The chemical problem here was a mixed surface. The target was an exosome protein from an unclassified Candidatus Bathyarchaeota, possibly shown only as one domain. Its site combined nonpolar residues (F15, I52, L54, F99) with basic ones (R91, R101, R121, K123), the acid E11, and a loop running from N90 to Q95. A binder had to cover the greasy part while finding partners for the charges. The binder was a nanobody, numbered sequentially along the chain.

Every structure below was predicted, and every binding outcome was computed from such structures; nothing was measured.

Target sequence: MHEEKLIKTAEITVFAHATEDEEKVKQAIKRIAPYEHSFEEQRLSGHYEDPITLLKSKISKKKEASDLLSNIISKLSSLDRQTLLDELPNRVDPQGNLFLRLDKQKAFNGKITLHENDPIRIKFKFQLPHKADPSLTIREYIVNLEEDET

Starting nanobody: QVQLVESGGGSVQAGGSLRLSCAASGYPGPMEVMGWFRQAPGKEREGVAALVTDQSITYYADSVKGRFTVSLDNAKNTVYLQMNSLKPEDTALYYCAASRDASGLVTRLIEGFYWGQGTQVTVSA

The predicted pose of the binder on its target:
């Protein structure tokens, strides 16, 4: 029996640009997170008035949010896992949110790769112990997921 | 703690220009979204302009499109608002805002935002 469910929710956010097929972008999300999605859509105007759609899906079931992070960690390359761990202080805020950026284009083929430009953004909201250091606590959580994989 | 420091507010006659700047500090990495909100006397705070910091996606309120330009110096974590062709209706307290959450492009999302103390812009007829 592992740690109690520390992850409360996950939120997935992605921009669909005017030149992109919005349904393909949703499919890329479903390849990474194969759960029921109710996408919220918000129309935005880009710098040159080009339309951009903000797609958002909230995963409110703790088990699904936990399974999503576990799946991501298990499918990242060894290099990407090390990069994530090394940069964790830059990816965790004081409120216990973990922010991941995944390659949107590779996600269409089911590949999970860290990527900084025009990514699929996933925010995991952790419920941390009182006065716990968020980065250290989340680091330990991720490391324990790796140990369970072996 | 993240701190947002605004500068560049002041008084100007209608038709004039002002340039606001806002520097974010207190995190080792950049925010996902930075931008500007404003609050006129007796009105609710409204989004003015914002951008996603890792790509050139921008948002402008309809009332400022074509007159205001938001820009970012990522190396300095500093966002700017160039305000041209100012109107008396632009008179407001202007707040810098930043978020680690890309949903911060929407003007109604206040949760998770860091806020500056505001800088006054006054446009005389």
């Amino acid at each position: 029996m592992h740690e109690e469910k520390l992850i409360k929710t996950a939120e997935i956010t992605v921009f669909a640009h005017a030149t992109e097929d919005e349904e393909k972008v949703k499919q890329a999300i479903k390849r990474i997170a194969p759960y029921e999605h109710s996408f919220e859509e918000q129309r935005l105007s880009g710098h040159y008035e080009d339309p951009i759609t903000l797609l958002k899906s909230k995963i409110s079931k703790k088990k699904e949010a936990s399974d999503l992070l576990s799946n991501i960690i298990s499918k990242l390359s060894s290099l990407d896992r090390q990069t994530l761990l090394d940069e964790l202080p830059n990816r965790v805020d004081p409120q216990g949110n973990l922010f991941l950026r995944l390659d949107k284009q590779k996600a269409f083929n089911g590949k999970i790769t860290l990527h900084e430009n025009d990514p699929i953004r996933i925010k995991f909201k952790f419920q941390l112990p009182h006065k716990a250091d968020p980065s250290l606590t989340i680091r330990e959580y991720i490391v324990n997921l790796e140990e369970d994989e072996t | 703690q993240v701190q947002l420091v605004e500068s560049g507010g002041g008084s100007v006659q209608a038709g004039g220009s002002l340039r606001l700047s806002c520097a974010a500090s207190g995190y080792p990495g950049p925010m996902e979204v930075m931008g500007w909100f404003r609050q006129a006397p007796g009105k609710e705070r409204e989004g003015v302009a914002a951008l996603v910091t890792d790509q050139s996606i921008t948002y402008y309120a309809d009332s400022v499109k074509g007159r205001f330009t938001v820009s970012l110096d990522n190396a300095k974590n500093t966002v700017y608002l160039q305000m041209n062709s100012l109107k008396p209706e632009d008179t407001a307290l202007y707040y810098c805002a930043a978020s680690r959450d890309a949903s911060g492009l929407v003007t109604r999302l206040i949760e998770g935002f860091y806020w500056g103390q505001g800088t006054q812009v006054t446009v005389s007829a």

In the starting model, V52 and I57 (CDR2) and A102 and L105 (CDR3) packed on the target's F15, while E32 (CDR1) and D54 (CDR2) formed salt bridges with its R121. Each mutant was compared with the parent, meaning the best design so far.

## Mutant 1: V52L + L109E

V52 in CDR2 packed on the target's F15. L109 in CDR3 made only marginal contact with K56.

According to the prediction, V52L + L109E made the binder better at holding the target, and the mutant became the parent. L52 still packed on F15, while E109 found no steady partner. Elsewhere, R100 gained a hydrogen bond to the backbone of V92, and D54 lost its salt bridge with R121. The larger leucine may have covered F15 more fully, though the two substitutions were not separated.

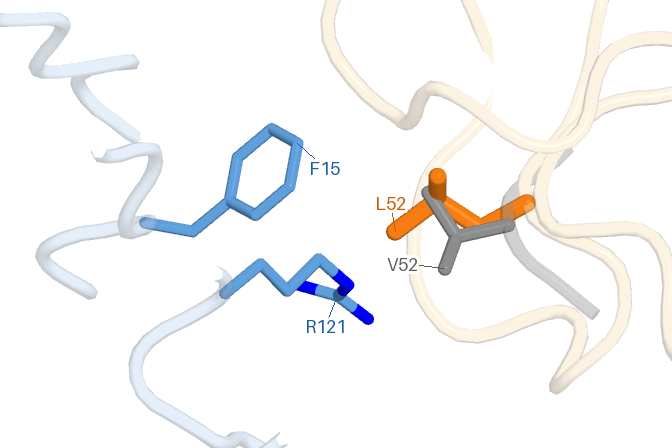
Close-up of V52L, with the old side chain in gray, the new one in orange, and target residues F15 and R121 in blue. These views use one predicted model apiece and draw its polar contacts as dashes; the text counts only contacts that most of the models share.

## Mutant 2: G29L + I57K + E111H

G29 in CDR1 sat near N90 with little contact. I57 in CDR2 packed on F15 and I52, and E111 in CDR3 formed a salt bridge with K125.

Introducing G29L + I57K + E111H was predicted to lower the binder's affinity for the target by a large margin, so the parent was kept. The model gave no trustworthy placement, and hence no new contacts to read. One likely problem was K57, which put a charge where a nonpolar side chain had met F15 and I52.

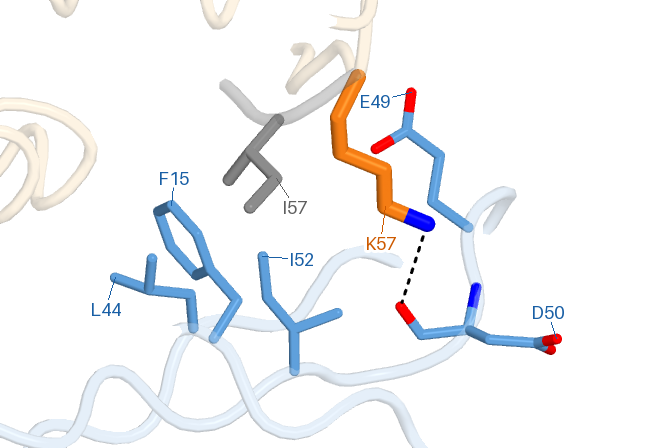
Close-up of I57K, with target residues F15, L44, E49, D50 and I52.

## Mutant 3: P30S + E111R

P30 in CDR1 packed on N90, and E111 again paired with K125.

Predicted engagement of the target by the P30S + E111R variant persisted essentially unchanged, and the parent stayed in place. S30 formed a backbone-to-backbone hydrogen bond with N90, while R111 had no steady contact. D54 regained its salt bridge with R121 and added a hydrogen bond to the backbone of D118. R100 lost its hydrogen bonds to the backbones of N90 and V92 but packed on D93. These gains and losses may simply have offset one another.

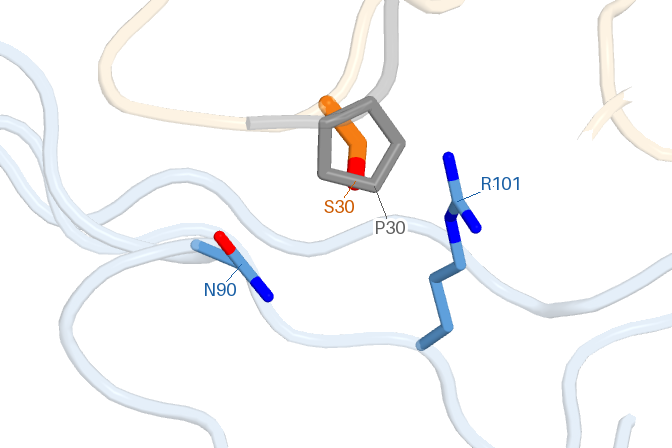
Close-up of P30S, with target residues N90 and R101.

## Mutant 4: Q55L + R100L + E111R

Q55 in CDR2 had no steady contact. R100 in CDR3 hydrogen-bonded to the backbones of N90 and V92 and packed on F99. E111 held its salt bridge with K125.

Binding-wise, the Q55L + R100L + E111R variant was modelled as improved, and it became the parent. L55 packed on D118 and L100 on D93 and F99, while R111 touched nothing steadily. D54 regained its salt bridge with R121, D101 packed on F99, and P30 lost N90. A nonpolar side chain at 100 plausibly suited F99, but the three substitutions came together.

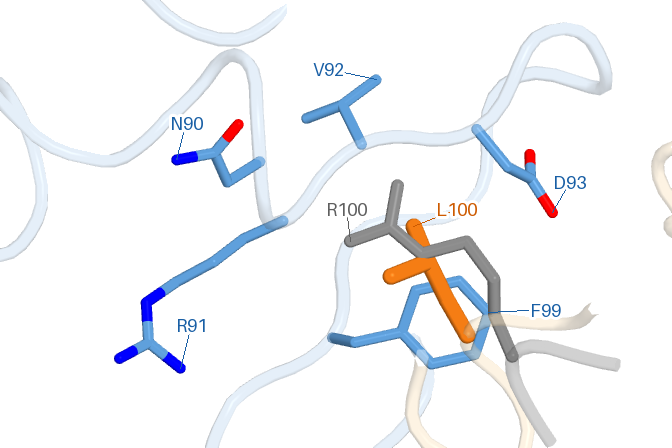
Close-up of R100L, with target residues N90, R91, V92, D93 and F99.

## Mutant 5: Y27N + L52Y + T58S

Y27 in CDR1 packed on N90 and hydrogen-bonded to its backbone. L52 packed on F15, and T58 in CDR2 only grazed S45.

According to the prediction, Y27N + L52Y + T58S made the binder worse at holding the target, and the parent was retained. N27 kept only slight contact with N90. Y52 still packed on F15, S58 lay near S45 and H47, and A102 lost its packing on F15. The smaller N27, with no aromatic ring, probably gave up useful contact, though its share of the loss is unknown.

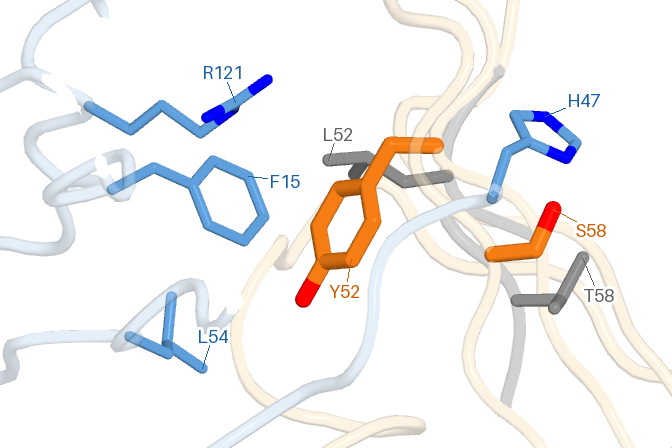
Close-up of L52Y and T58S, with target residues F15, H47, L54 and R121.

## Mutant 6: L55V + L105D

L55 packed on D118, and L105 in CDR3 packed on F15.

Introducing L55V + L105D was predicted to lower the binder's affinity for the target greatly; the parent was kept. The whole pose shifted. V55 moved onto F15 and I52, and D105 hydrogen-bonded to Q42. I57 exchanged F15 for L44, A102 lost F15, and V106 lost Q42. An acid at 105 was probably a poor replacement for a nonpolar neighbor of F15.

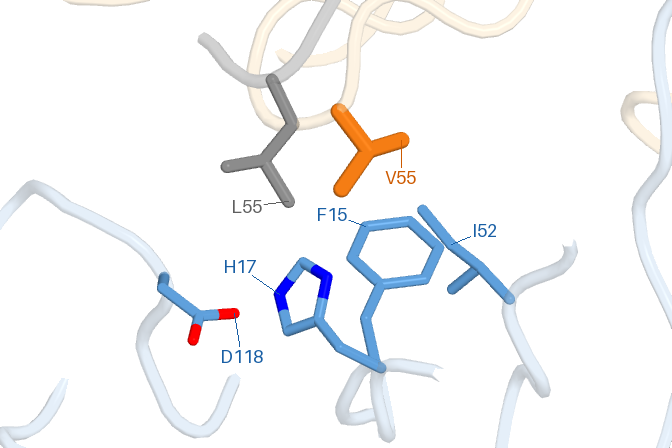
Close-up of L55V, with target residues F15, H17, I52 and D118.

## Mutant 7: L52V + A102G

L52 packed on F15. A102 in CDR3 packed on both F15 and R121.

Predicted engagement of the target by the L52V + A102G variant waned sharply, and the parent stood. V52 still reached F15, but G102 hardly met it. Both side chains had shrunk, which likely thinned the nonpolar cover over F15.

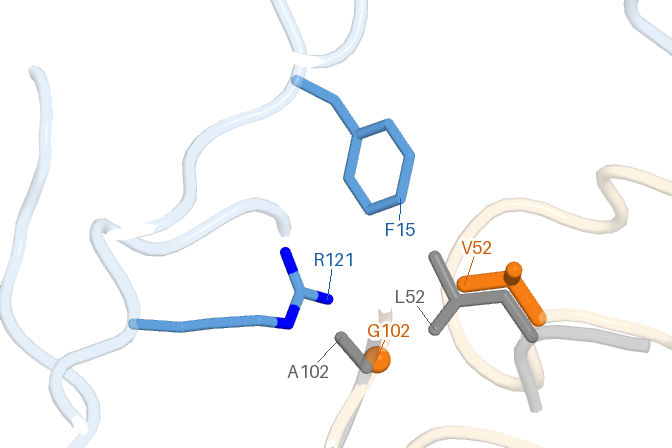
Close-up of L52V and A102G, with target residues F15 and R121.

## Mutant 8: L55K + L100I + Y114I

L55 packed on D118, L100 on D93 and F99, and Y114 in CDR3 on P94.

Binding-wise, the L55K + L100I + Y114I variant was computed to be badly impaired, so the parent was unchanged. No reliable pose emerged. Without new contacts to compare, the loss could not be explained or assigned to one substitution.

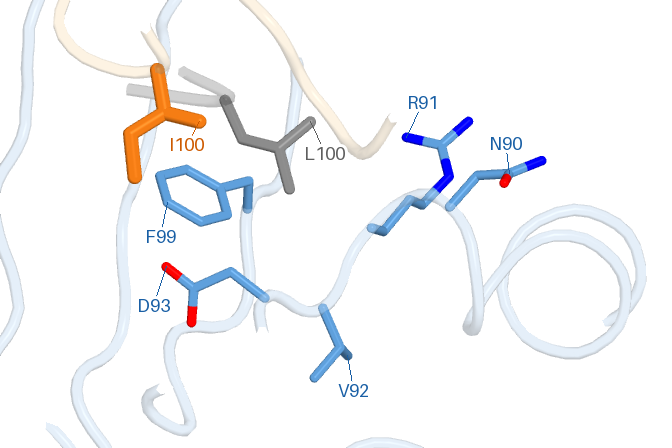
Close-up of L100I, with target residues N90, R91, V92, D93 and F99.

## Mutant 9: D54M + V106M

D54 formed a salt bridge with R121. V106 in CDR3 packed on Q42 and L44.

According to the prediction, D54M + V106M made the binder much worse at holding the target, and the parent was retained. Again the model could not place the binder with confidence. Uncharged methionine cannot form a salt bridge with R121, a likely part of the cost.

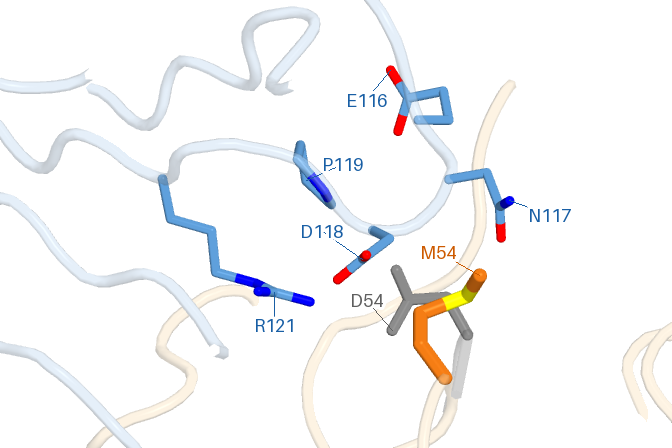
Close-up of D54M, with target residues E116, N117, D118, P119 and R121.

## Mutant 10: P28L + I57W

P28 in CDR1 packed on N90, and I57 on F15 and I52.

Introducing P28L + I57W was predicted to lower the binder's affinity for the target strongly; the parent was kept. L28 had no steady contact. W57 packed on L44, S45 and I52 and hydrogen-bonded to the backbone of D50, but no longer packed on F15. D101 also lost F99. Tryptophan was perhaps too large to preserve isoleucine's contacts.

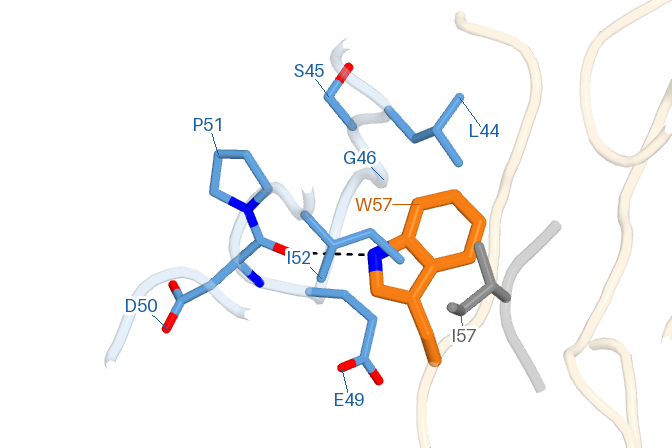
Close-up of I57W, with target residues L44, S45, G46, E49, D50, P51 and I52.

## Mutant 11: P30S + G104A

In this parent, neither P30 nor G104 in CDR3 had a steady contact.

Predicted engagement of the target by the P30S + G104A variant intensified, and it became the parent. S30 packed on N90 and hydrogen-bonded to its backbone, while S30's own backbone hydrogen-bonded to R101. A104 still touched nothing steadily. L55 gained H17 and I57 gained L44. Small, polar serine may have suited N90, yet P30S had brought no gain alongside E111R, so its benefit seemed to depend on context or on G104A.

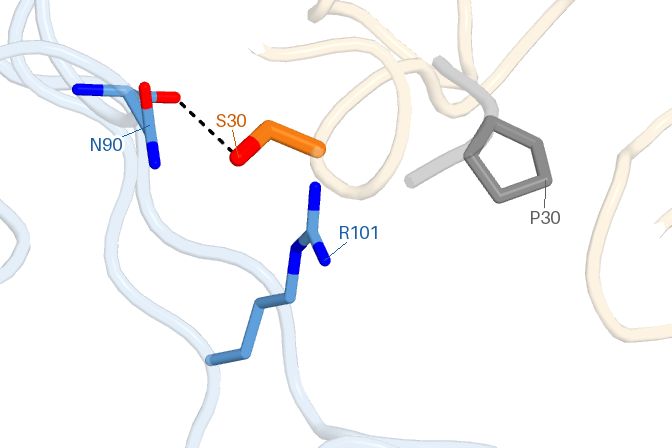
Close-up of P30S, with the old binder laid onto the new pose and target residues N90 and R101.

## Mutant 12: E32D + S103R

E32 in CDR1 packed on and formed salt bridges with R101 and R121. S103 in CDR3 only brushed E11 and K56.

Binding-wise, the E32D + S103R variant was predicted to be improved, and it became the parent. D32 kept both salt bridges and added one with R91. R103 formed a salt bridge with E11, packed on E11 and K56, and hydrogen-bonded to T13 and to the backbones of I12 and S57. L100 gained R91 and L105 regained F15, while I57 lost L44. The positive charge at 103 probably helped by meeting acidic E11.

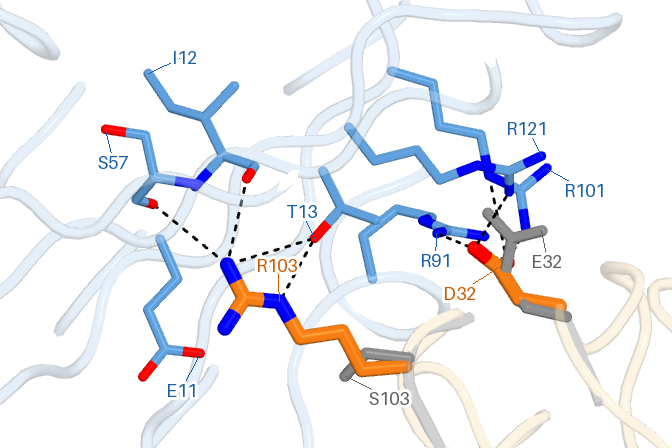
Close-up of S103R and E32D, with target residues E11, I12, T13, S57, R91, R101 and R121.

## Mutant 13: D101R + R103Y + Y114K

D101 in CDR3 formed a salt bridge with K123 and packed on F99, despite lying near like-charged E11. R103 held the E11 network just described, and Y114 lay close to P94.

According to the prediction, D101R + R103Y + Y114K made the binder far worse at holding the target, and the parent was retained. No dependable pose resulted. R101 would repel K123 rather than attract it, and uncharged Y103 could not form a salt bridge with E11; either may have contributed.

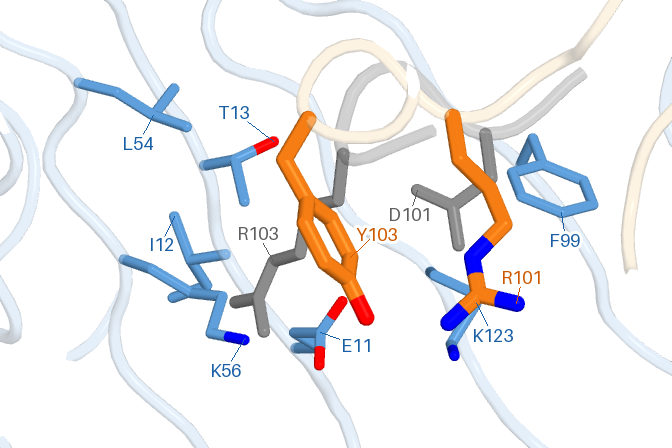
Close-up of R103Y and D101R, with target residues E11, I12, T13, L54, K56, F99 and K123.

## Mutant 14: M34F + A102G + V106T

M34 in CDR1 had no steady contact. A102 packed on F15 and R121, and V106 lay loosely near Q42, L44 and L54.

Introducing M34F + A102G + V106T was predicted to lower the binder's affinity for the target by a wide margin; the parent was kept. F34 still had no contact, G102 only skimmed F15 and R121, and T106 packed on Q42 and L44. I57 lost F15. R103 lost its hydrogen bonds to T13 and the backbone of I12, and lay near like-charged K56 and K123. Losing the methyl group at 102 may have weakened the cover over F15.

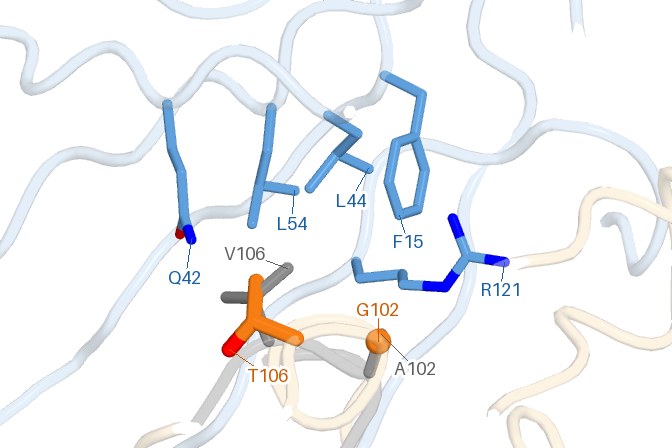
Close-up of V106T and A102G, with target residues F15, Q42, L44, L54 and R121.

## Mutant 15: V106T + R108G + G112Y

V106 still had only loose contact with Q42, L44 and L54. In the same loop, R108 had no steady contact and G112 grazed Q95.

Predicted engagement of the target by the V106T + R108G + G112Y variant intensified, and it became the parent. T106 packed on Q42 and hydrogen-bonded to it, whereas G108 and Y112 had no steady contacts. R111 gained a salt bridge with E11, though it lay near like-charged K123, and F113 packed on Q95. Polar threonine plausibly suited polar Q42. Since V106T also appeared in mutant 14, that loss probably owed more to its companions.

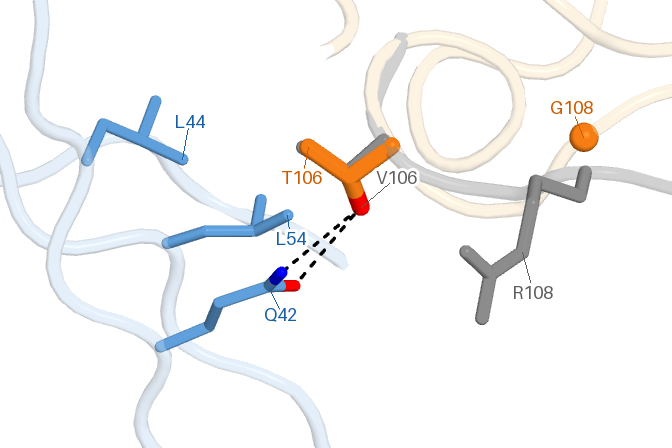
Close-up of V106T and R108G, with target residues Q42, L44 and L54.

## Mutant 16: D32W + R103N + Y114K

D32 formed salt bridges with R101 and R121. R103 held E11 and its neighbors, and Y114 packed on P94.

Binding-wise, the D32W + R103N + Y114K variant was modelled as severely impaired, so the parent stood. W32 barely met R101. N103 kept hydrogen bonds to E11 and T13 and packed on K56, but K114 had no steady contact. F113 gained D93. The uncharged residues at 32 and 103 could not replace the lost salt bridges, a likely reason for the decline.

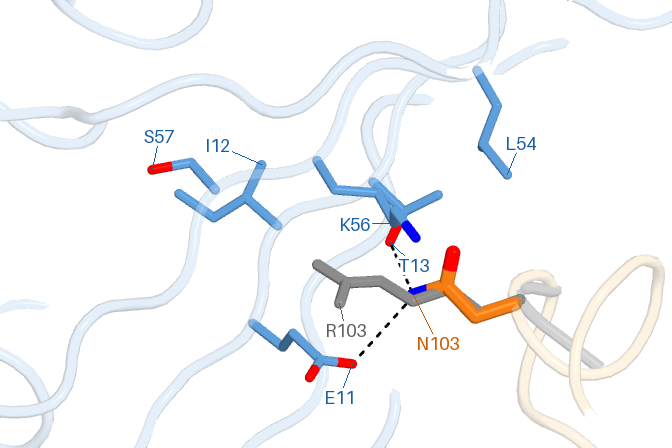
Close-up of R103N, with target residues E11, I12, T13, L54, K56 and S57.

## The final design

Mutant 15 was the overall best, with predicted binding far better than the starting design's.

Final nanobody: QVQLVESGGGSVQAGGSLRLSCAASGYPGSMDVMGWFRQAPGKEREGVAALLTDLSITYYADSVKGRFTVSLDNAKNTVYLQMNSLKPEDTALYYCAASLDARALTTGEIRYFYWGQGTQVTVSA

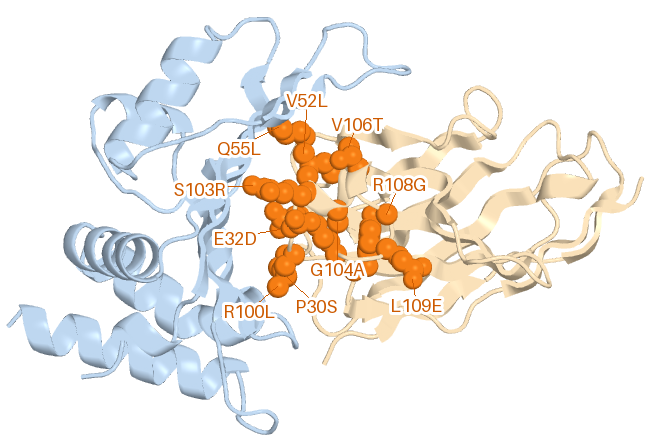
The whole final complex, with the target in pale blue, the binder in pale orange, and side chains that differ from the start as orange spheres.

## What this target wants from a binder

The predictions favored a nonpolar cluster over the target's F15: leucine at 52 and 105, isoleucine at 57 and alanine at 102. Lysine or tryptophan at 57, aspartate at 105 and glycine at 102 appeared only in losing mutants. Leucine at 55 and 100 also featured in gains, the latter beside F99.

Around that cluster, charge had to match. The predictions favored acids at 32, 54 and 101, facing R101, R121 and K123, and arginine at 103, facing E11. Replacements that removed or reversed those charges always accompanied large losses. At the edges, tyrosine at 27 and 114 looked worth keeping beside N90 and P94, serine at 30 could serve N90, and threonine at 106 could serve Q42.

Substitutions always came in groups, so these lessons are associations, not isolated effects. The safest reading is to keep F15 covered, keep each charge opposite its partner, and avoid shrinking or charging the nonpolar cluster.